The target was a PAAR repeat-containing protein from Burkholderiaceae.

Target sequence: MKRFDIVKGDTTTAGGVVQRGDSGDLLNGREQAYENDPVMCPACGSVGVIKCDGPRHSMTGPDGRQAALSDDLCICKCEPHPKLIASQSTSYTEV

Starting nanobody binder, numbered sequentially along the chain: EVQLVESGGGVVQPGGSLRLSCAASGFTVSENAMYWYRQAAGIERELIASIFDMGDRYYVDSVKGRFTISRDNSENTMYLQMNSLRAEDTGLYYCAAVDLERLLSNYFFADKYWGQGTLVTVSS

Predicted complex (target, then binder):
Amino acid sequence: MKRFDIVKGDTTTAGGVVQRGDSGDLLNGREQAYENDPVMCPACGSVGVIKCDGPRHSMTGPDGRQAALSDDLCICKCEPHPKLIASQSTSYTEV
Amino acid sequence: EVQLVESGGGVVQPGGSLRLSCAASGFTVSENAMYWYRQAAGIERELIASIFDMGDRYYVDSVKGRFTISRDNSENTMYLQMNSLRAEDTGLYYCAAVDLERLLSNYFFADKYWGQGTLVTVSS
């Protein structure tokens, strides 16, 4: 199963938007996102954070945070928590 | 106790420019996440731009290259420079803020503080 890398500007199943990424870790010119990066969620009106969930090969950035993947969670007021949607299909982890 | 006050709205011609301000009190702009939203008549508020504690910024596609979010830490004020304005930019513009310490420390999410809005009308 492929799980795709997440970048700044990627969305969630509830229409949320990943607000930050690491400026030193670009994927096709877009900043790659990590656990705890903020996500604006319009459905519930709160700002949430990325929570890594599910099978993966460990991949951490310079500050030790785990790289975000497709289907990771946006922890916001929504129940159930929305899932991240990747905007690209060329960079992924096979799990 | 947190207050956000928008100003700088007005009537401009298409292609014109405006600069909006959001003055904050009870809240430090340079240490937190700050946002601009807009609301056209009959439409829900939409996020258009964000600026974070490290100066990193986010823009939605419809305003990229035309709008610039910025801040002045000495005046505790956030700005939105709007250039090349179009009729579809007409609406109420709101600033909003999120306490980053709460978001990133002991909370997994945070509610926003809101201003009252300033009206921008783009018409010929």

All structures and outcomes below came from comparing computed models, and none was measured.

## Mutant 1: F109P

F109P, in the binder's CDR3 loop, was predicted to disfavor binding. Phe109 had rested against Ser46, Cys76 and Lys77 of the target, whereas the mutant could not be placed reliably. Proline restricts the backbone and removes an amide hydrogen, which may have been awkward for the loop in this sequence. The starting design was retained.

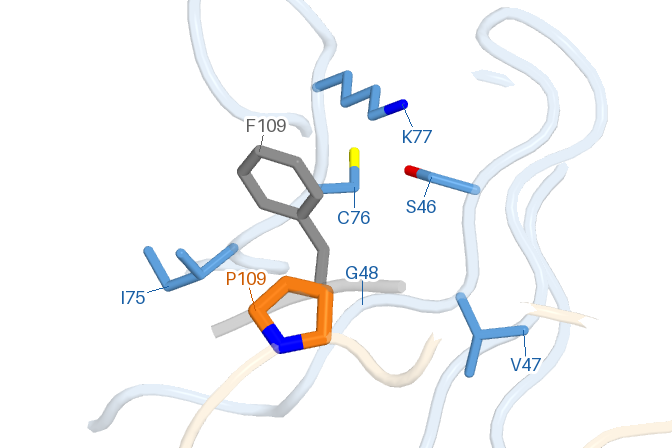
F109P near target Ser46, Ile75, Cys76 and Lys77, with the old side chain in gray, the new one in orange and target residues in blue. Here and below, any dashes link polar atoms that lie close in one sampled model; the description keeps to bonds found in a majority of the models.

## Mutant 2: S50Q+A110I

The predicted affinity conferred by S50Q+A110I trailed that of the starting design. Binder Ser50, in CDR2, had hydrogen-bonded to target Gln19, and Ala110, in CDR3, had paired backbone to backbone with target Val47. The mutant's position was uncertain. Larger side chains might have crowded either close approach, but their effects could not be separated. Neither swap was kept.

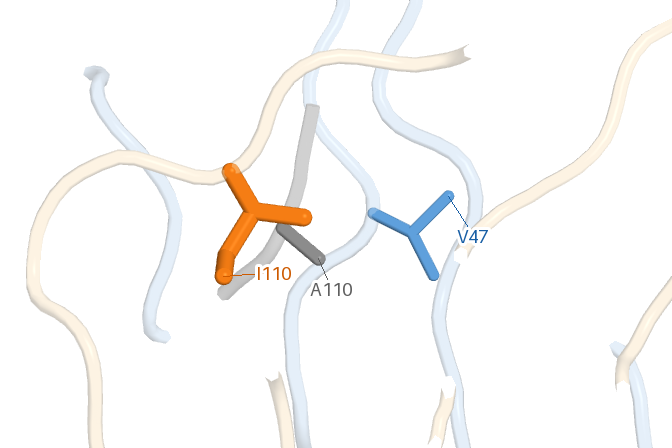
A110I beside target Val47, with the mutant superimposed on the earlier design's pose.

## Mutant 3: F108G

Tighter binding was computed for F108G. In CDR3, Phe108 had leaned on target Ile75, while glycine only grazed target Gly48, Val49 and Ile75. The neighboring binder residue, Phe109, now reached Ile75 instead. Removing the ring, or freeing the backbone, plausibly let the loop settle more comfortably. This mutant became the best design so far.

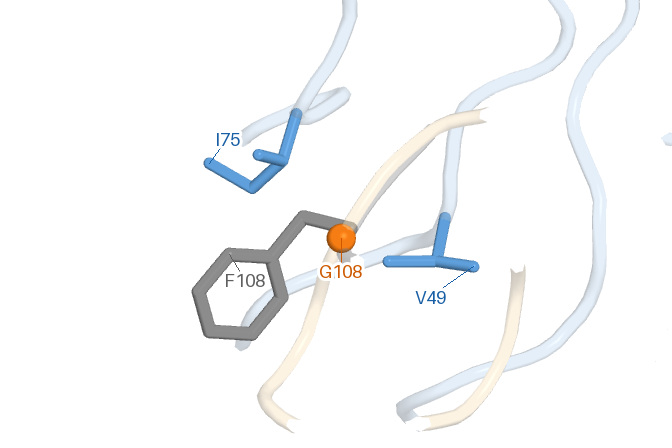
F108G beside target Val49 and Ile75.

## Mutant 4: A110E

A110E, within CDR3, disfavored binding in the model. The backbone hydrogen bond to target Val47 survived, so the contacts did not explain the decline. One possibility was the cost of drawing a charged group partly out of water beside a nonpolar valine. Ala110 stayed.

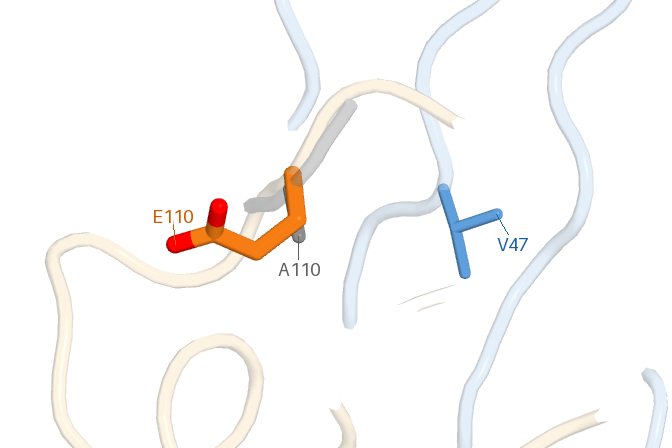
A110E next to target Val47.

## Mutant 5: D56Q+G108W

The modelled affinity of D56Q+G108W fell far below that of the best design so far. Asp56, in CDR2, had formed a salt bridge with target Arg20, and binder Gly108 had lain lightly against target Gly48, Val49 and Ile75. No dependable complex emerged. Glutamine removed a complementary charge and tryptophan returned bulk to CDR3, so either could have contributed. Both were discarded.

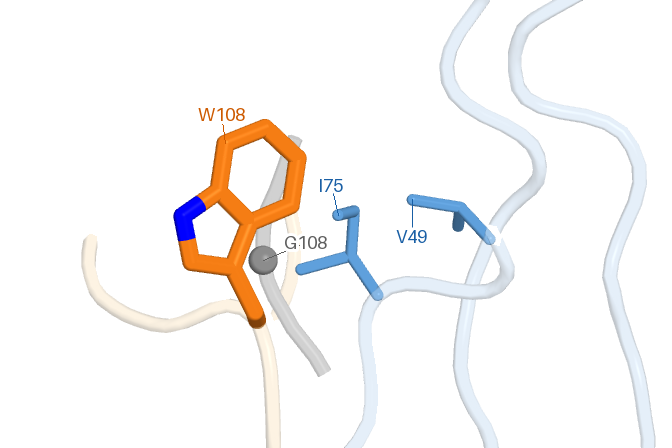
G108W near target Val49 and Ile75, with the mutant overlaid on the earlier pose.

## Mutant 6: Y107G

The computation gave weaker binding for Y107G. Tyr107, in CDR3, had packed against target Glu35 and Asn36, whereas glycine merely brushed target Ile75. In this background, the loop apparently gave up useful aromatic packing and received little in return. The swap was not carried forward.

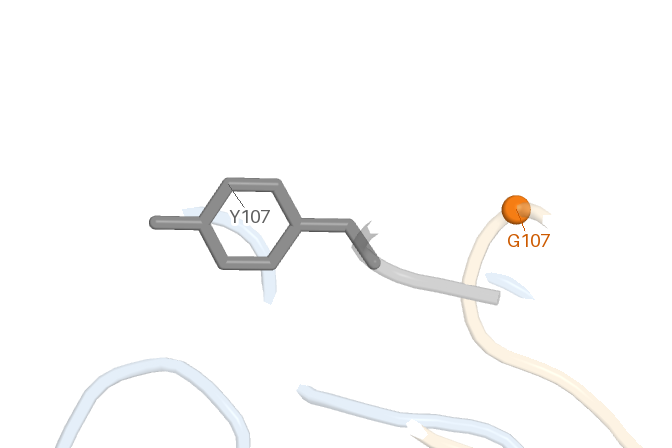
Y107G with the old binder laid onto the new pose and no target residue near enough to be drawn.

## Mutant 7: M54E+K112S

M54E+K112S was predicted to work against binding. Met54, in CDR2, had made only glancing contact with target Arg20. Lys112, in CDR3, had lain against target Met40 and hydrogen-bonded to the backbone of target Gly45. Serine was probably too short to do the same, but with paired swaps and no trustworthy structure, the cause remained open. The pair was dropped.

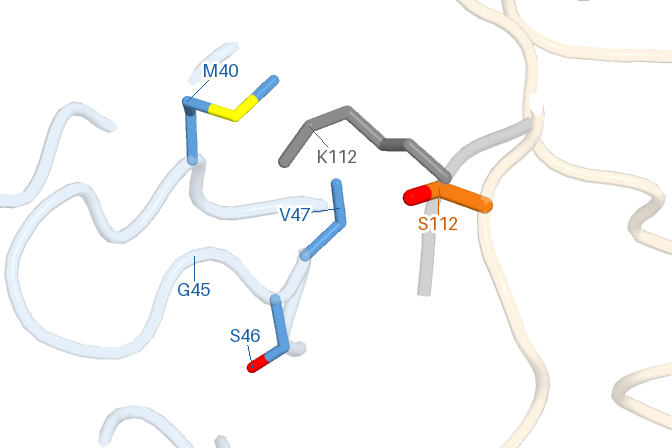
K112S near target Met40, Gly45, Ser46 and Val47, with the mutant placed on the earlier pose.

## Mutant 8: F52D

The affinity expected from F52D lagged far behind that of the best design so far. The ring of Phe52, in CDR2, had spanned target Gln19, Arg20 and Pro38, and the mutant found no convincing placement. An aromatic face can cover proline and the hydrocarbon portions of long polar side chains. Aspartate presumably could not replace that packing, even with an opposite charge nearby. Phe52 remained.

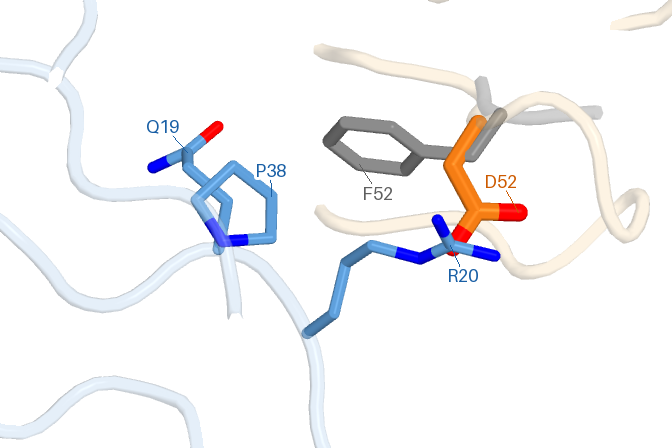
F52D against target Gln19, Arg20 and Pro38, with the mutant superimposed on the earlier pose.

## Mutant 9: G108L

Much weaker binding was computed for G108L. Binder Gly108 had skimmed target Gly48, Val49 and Ile75, a nonpolar patch that might seem suited to leucine, yet the mutant's binding geometry was unresolved. Together with F108G, this suggested that the loop benefited from glycine's small size or backbone freedom more than from a hydrophobic side chain. Gly108 was kept.

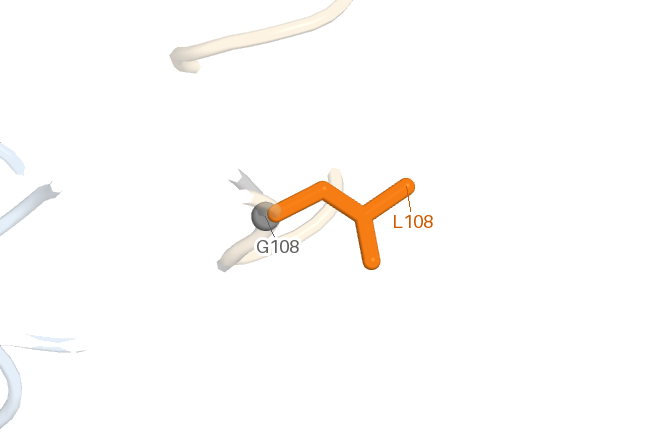
G108L, with no target residue close enough to appear.

## Mutant 10: Y35L+V98I

Y35L+V98I strongly disfavored binding in the prediction. Tyr35, in CDR1, had contacted target Met40, and Val98, in CDR3, had contacted target Val47. Both replacements were hydrophobic, but the complex could no longer be modelled with confidence. Shape therefore seemed to matter at one or both sites. Neither swap was adopted.

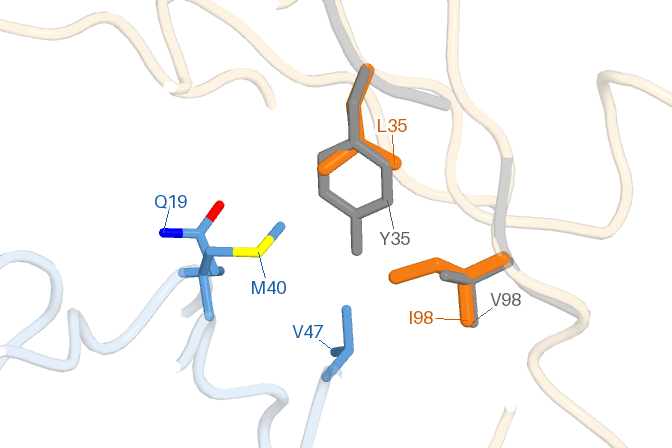
Y35L+V98I near target Gln19, Met40 and Val47, with the mutant overlaid on the earlier pose.

## Mutant 11: D111E

The predicted affinity conferred by D111E fell well short of that of the best design so far, a large loss for a conservative swap. Asp111, in CDR3, had formed a salt bridge with target Lys77, and the mutant had no reliable orientation. Glutamate kept the charge but added a methylene group, suggesting that the carboxylate also had to lie at a particular distance from the backbone. Asp111 stayed.

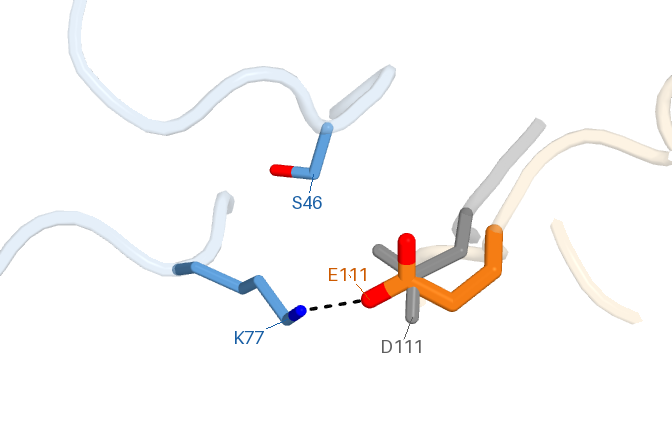
D111E beside target Ser46 and Lys77.

## Mutant 12: D53Y

For D53Y, the model gave far weaker binding. Asp53, in CDR2, had joined binder Asp56 in pairing with target Arg20. Where the mutant sat was unclear. Tyrosine could not supply that salt bridge, and its ring may also have been hard to accommodate. The swap was rejected.

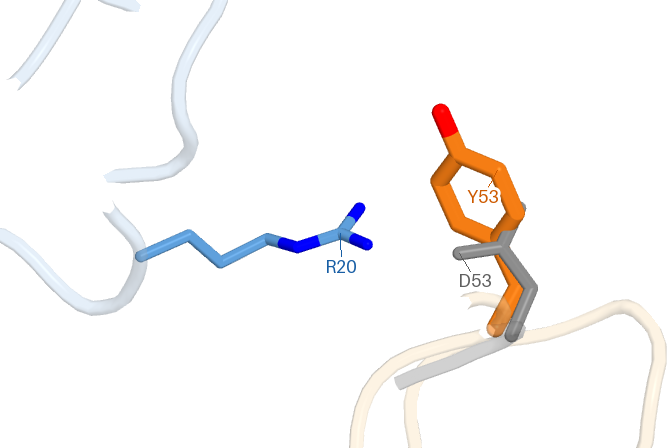
D53Y beside target Arg20, with the mutant laid onto the earlier pose.

## Mutant 13: Y58T

Y58T, within CDR2, was computed to disfavor binding. Tyr58 had covered target Lys8, Val17 and Gln19, but threonine reached only Lys8. The changes spread further: binder framework residues Tyr37 and Leu47 lost their packing against target Met40, and binder Ser50 lost its hydrogen bond to target Gln19. Binder Tyr35 gained packing and a hydrogen bond with Gln19, apparently too little compensation. The large ring may have helped set the binder's orientation, and it was retained.

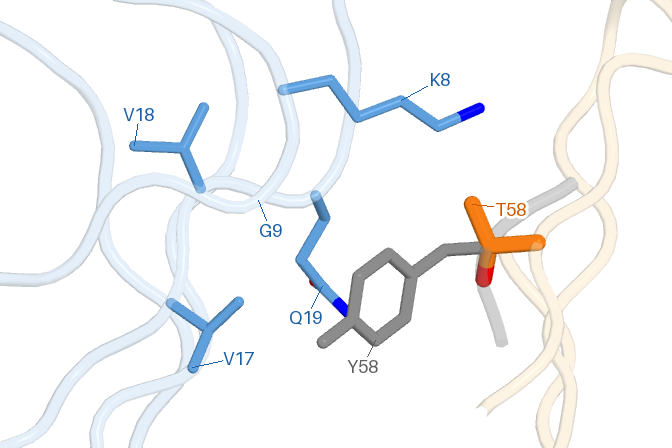
Y58T near target Lys8, Val17 and Gln19.

## Mutant 14: K112L

The modelled affinity conferred by K112L exceeded that of the best design so far. In CDR3, Lys112 had touched target Met40 and hydrogen-bonded to the backbone of target Gly45. Leucine packed against target Val47 instead. A nonpolar side chain probably suited these hydrophobic surroundings well enough to outweigh the lost hydrogen bond. K112L was carried forward alongside F108G.

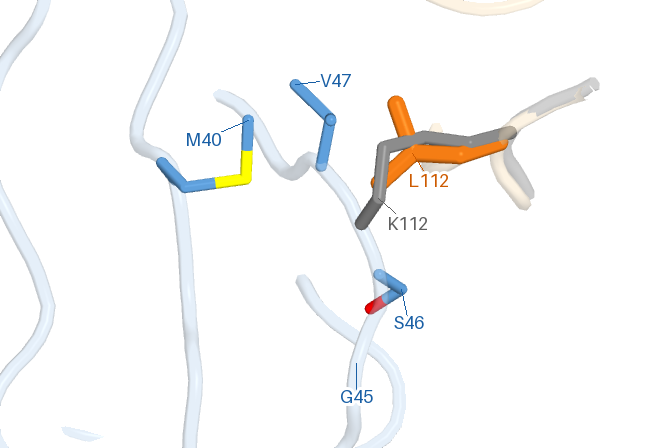
K112L among target Met40, Gly45, Ser46 and Val47.

## Mutant 15: D111Q

Greatly weakened binding was predicted for D111Q. The salt bridge from binder Asp111 to target Lys77 disappeared, leaving glutamine in only faint contact with target Gly45, Ser46 and Lys77. Glutamine was neutral and, like glutamate, longer than aspartate. Both results fitted a preference for a short acidic side chain, although they did not isolate the role of charge. Asp111 again remained.

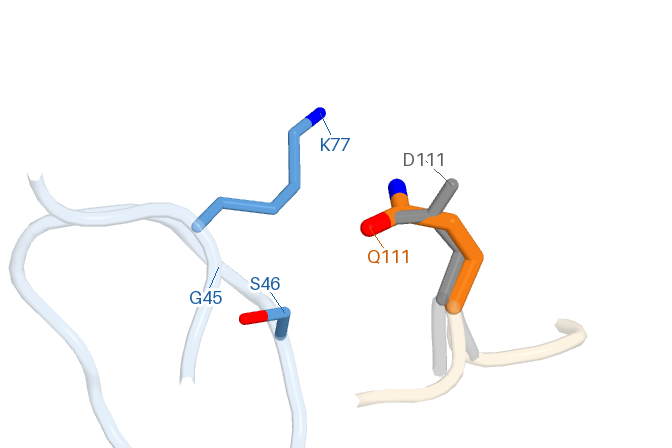
D111Q near target Gly45, Ser46 and Lys77.

## Mutant 16: Y35G+D56Y

Y35G+D56Y, spanning CDR1 and CDR2, was expected to impair binding severely. One swap deleted the ring that had met target Met40, and the other removed a charge paired with target Arg20. The model offered no credible arrangement for the mutant, and the loss could not be assigned to either swap alone. Both were set aside.

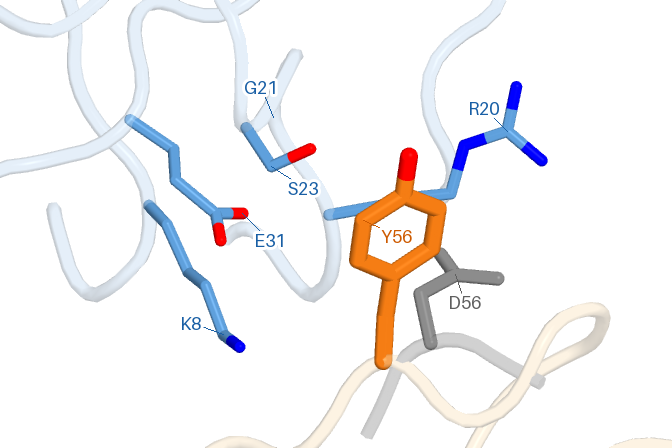
D56Y with target Arg20 and nearby Lys8, Gly21, Ser23 and Glu31.

## Mutant 17: Y35I

The computed affinity of Y35I was far below that of the best design so far. Isoleucine in CDR1 still packed against target Met40, as tyrosine had, so contact alone did not account for the result. Aromatic rings often interact favorably with methionine sulfur, and a branched aliphatic group may have been a poor substitute. The paired mutants containing Y35L and Y35G were consistent with this reading. Tyr35 was kept.

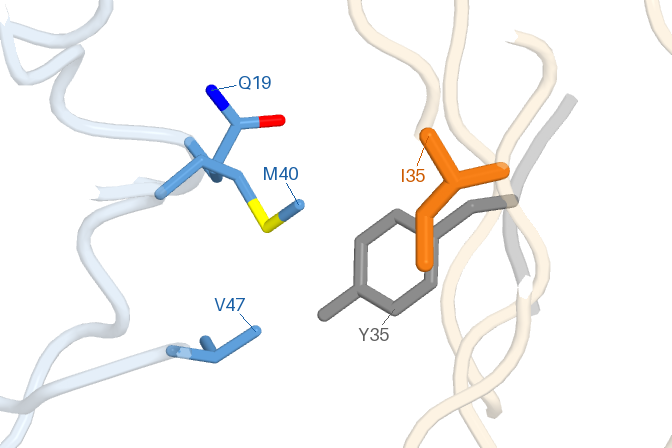
Y35I near target Gln19, Met40 and Val47.

## Mutant 18: Y107G+F109P

The prediction for Y107G+F109P was tighter binding. By this stage, binder Tyr107 had no consistent contact with the target, and its glycine replacement lightly touched target Asn36, Val49 and Ile75. Pro109 preserved the packing of Phe109 against target Ile75, Cys76 and Lys77. Elsewhere in CDR3, Leu104 gained a backbone hydrogen bond to target Asn36.

Each swap had lowered predicted binding when tried alone in an earlier background. Adjacent glycines may now have let the loop accommodate proline, and Tyr107 no longer had steady packing to lose. Because the background had also changed, cooperation between the two swaps remained an inference. Both joined the best design so far.

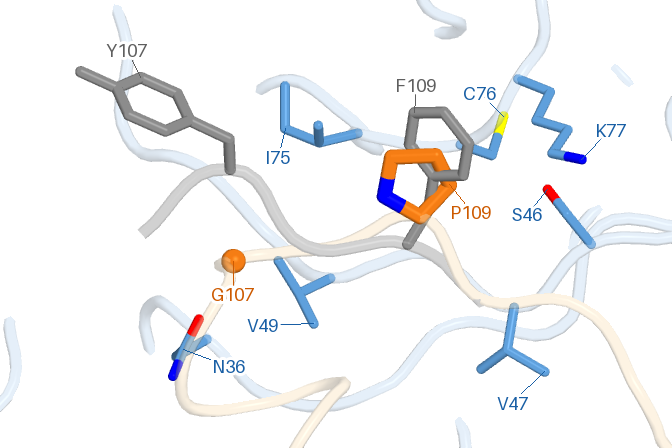
Y107G+F109P near target Asn36, Val49, Ile75, Cys76 and Lys77.

## Mutant 19: R57G+G108A

R57G+G108A was predicted to disfavor binding strongly. Arg57, in CDR2, had made a backbone hydrogen bond to target Lys8, while binder Gly108 had just reached target Val49 and Ile75. The mutant could not be positioned with certainty. Glycine might have loosened CDR2, or even alanine might have disturbed CDR3, but the pair did not distinguish these explanations. Neither swap was retained.

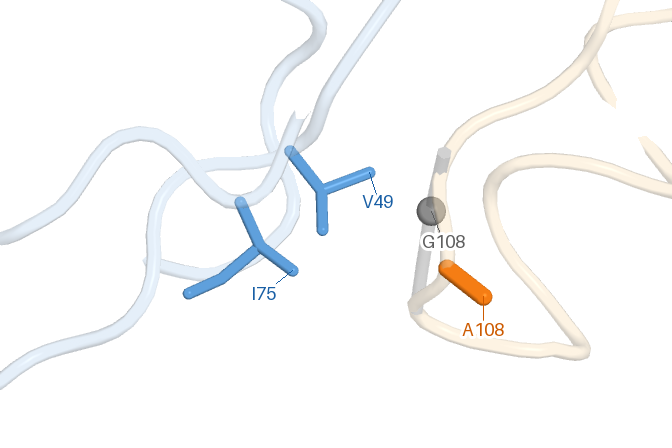
G108A beside target Val49 and Ile75.

## The resulting design and its lessons

The best design overall was mutant 18, carrying Y107G+F108G+F109P+K112L, all in CDR3. Its predicted binding was far better than that of the starting design.

Final sequence: EVQLVESGGGVVQPGGSLRLSCAASGFTVSENAMYWYRQAAGIERELIASIFDMGDRYYVDSVKGRFTISRDNSENTMYLQMNSLRAEDTGLYYCAAVDLERLLSNGGPADLYWGQGTLVTVSS

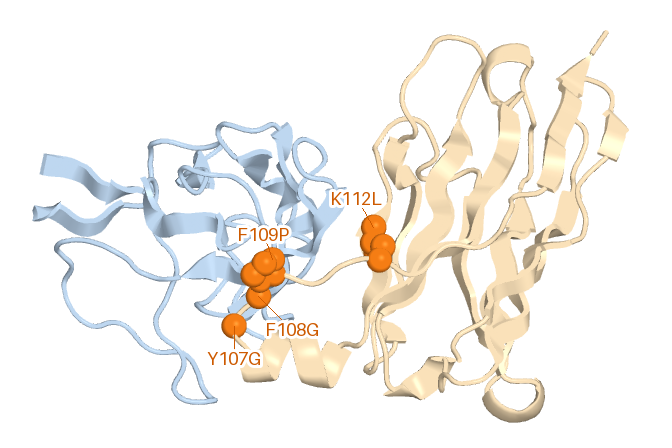
The whole final complex, with the target in pale blue, the binder in pale orange and side chains that differ from the start as orange spheres.

The predictions favored a binder that combined aromatic packing with short acidic side chains. Binder Tyr35 met target Met40, accompanied by framework Tyr37 and Leu47. Binder Phe52 covered target Gln19, Arg20 and Pro38, and binder Tyr58 covered target Lys8, Val17 and Gln19. The binder's Asp53 and Asp56 paired with target Arg20, its Asp111 paired with target Lys77, and its Ser50 hydrogen-bonded to target Gln19.

In CDR3, the models favored nonpolar side chains around target Val47, supplied by Val98, Leu103 and Leu112, with a small Ala110 making the backbone hydrogen bond. They also favored Gly107, Gly108 and Pro109 as a unit beside target Ile75, although Y107G and F109P depended on context. The binder changes to avoid, according to these predictions, were removing the rings at positions 35, 52 and 58, replacing Asp53 with a bulky neutral residue, lengthening Asp111 even with its charge intact, placing an acid at 110, and putting bulk back at 108.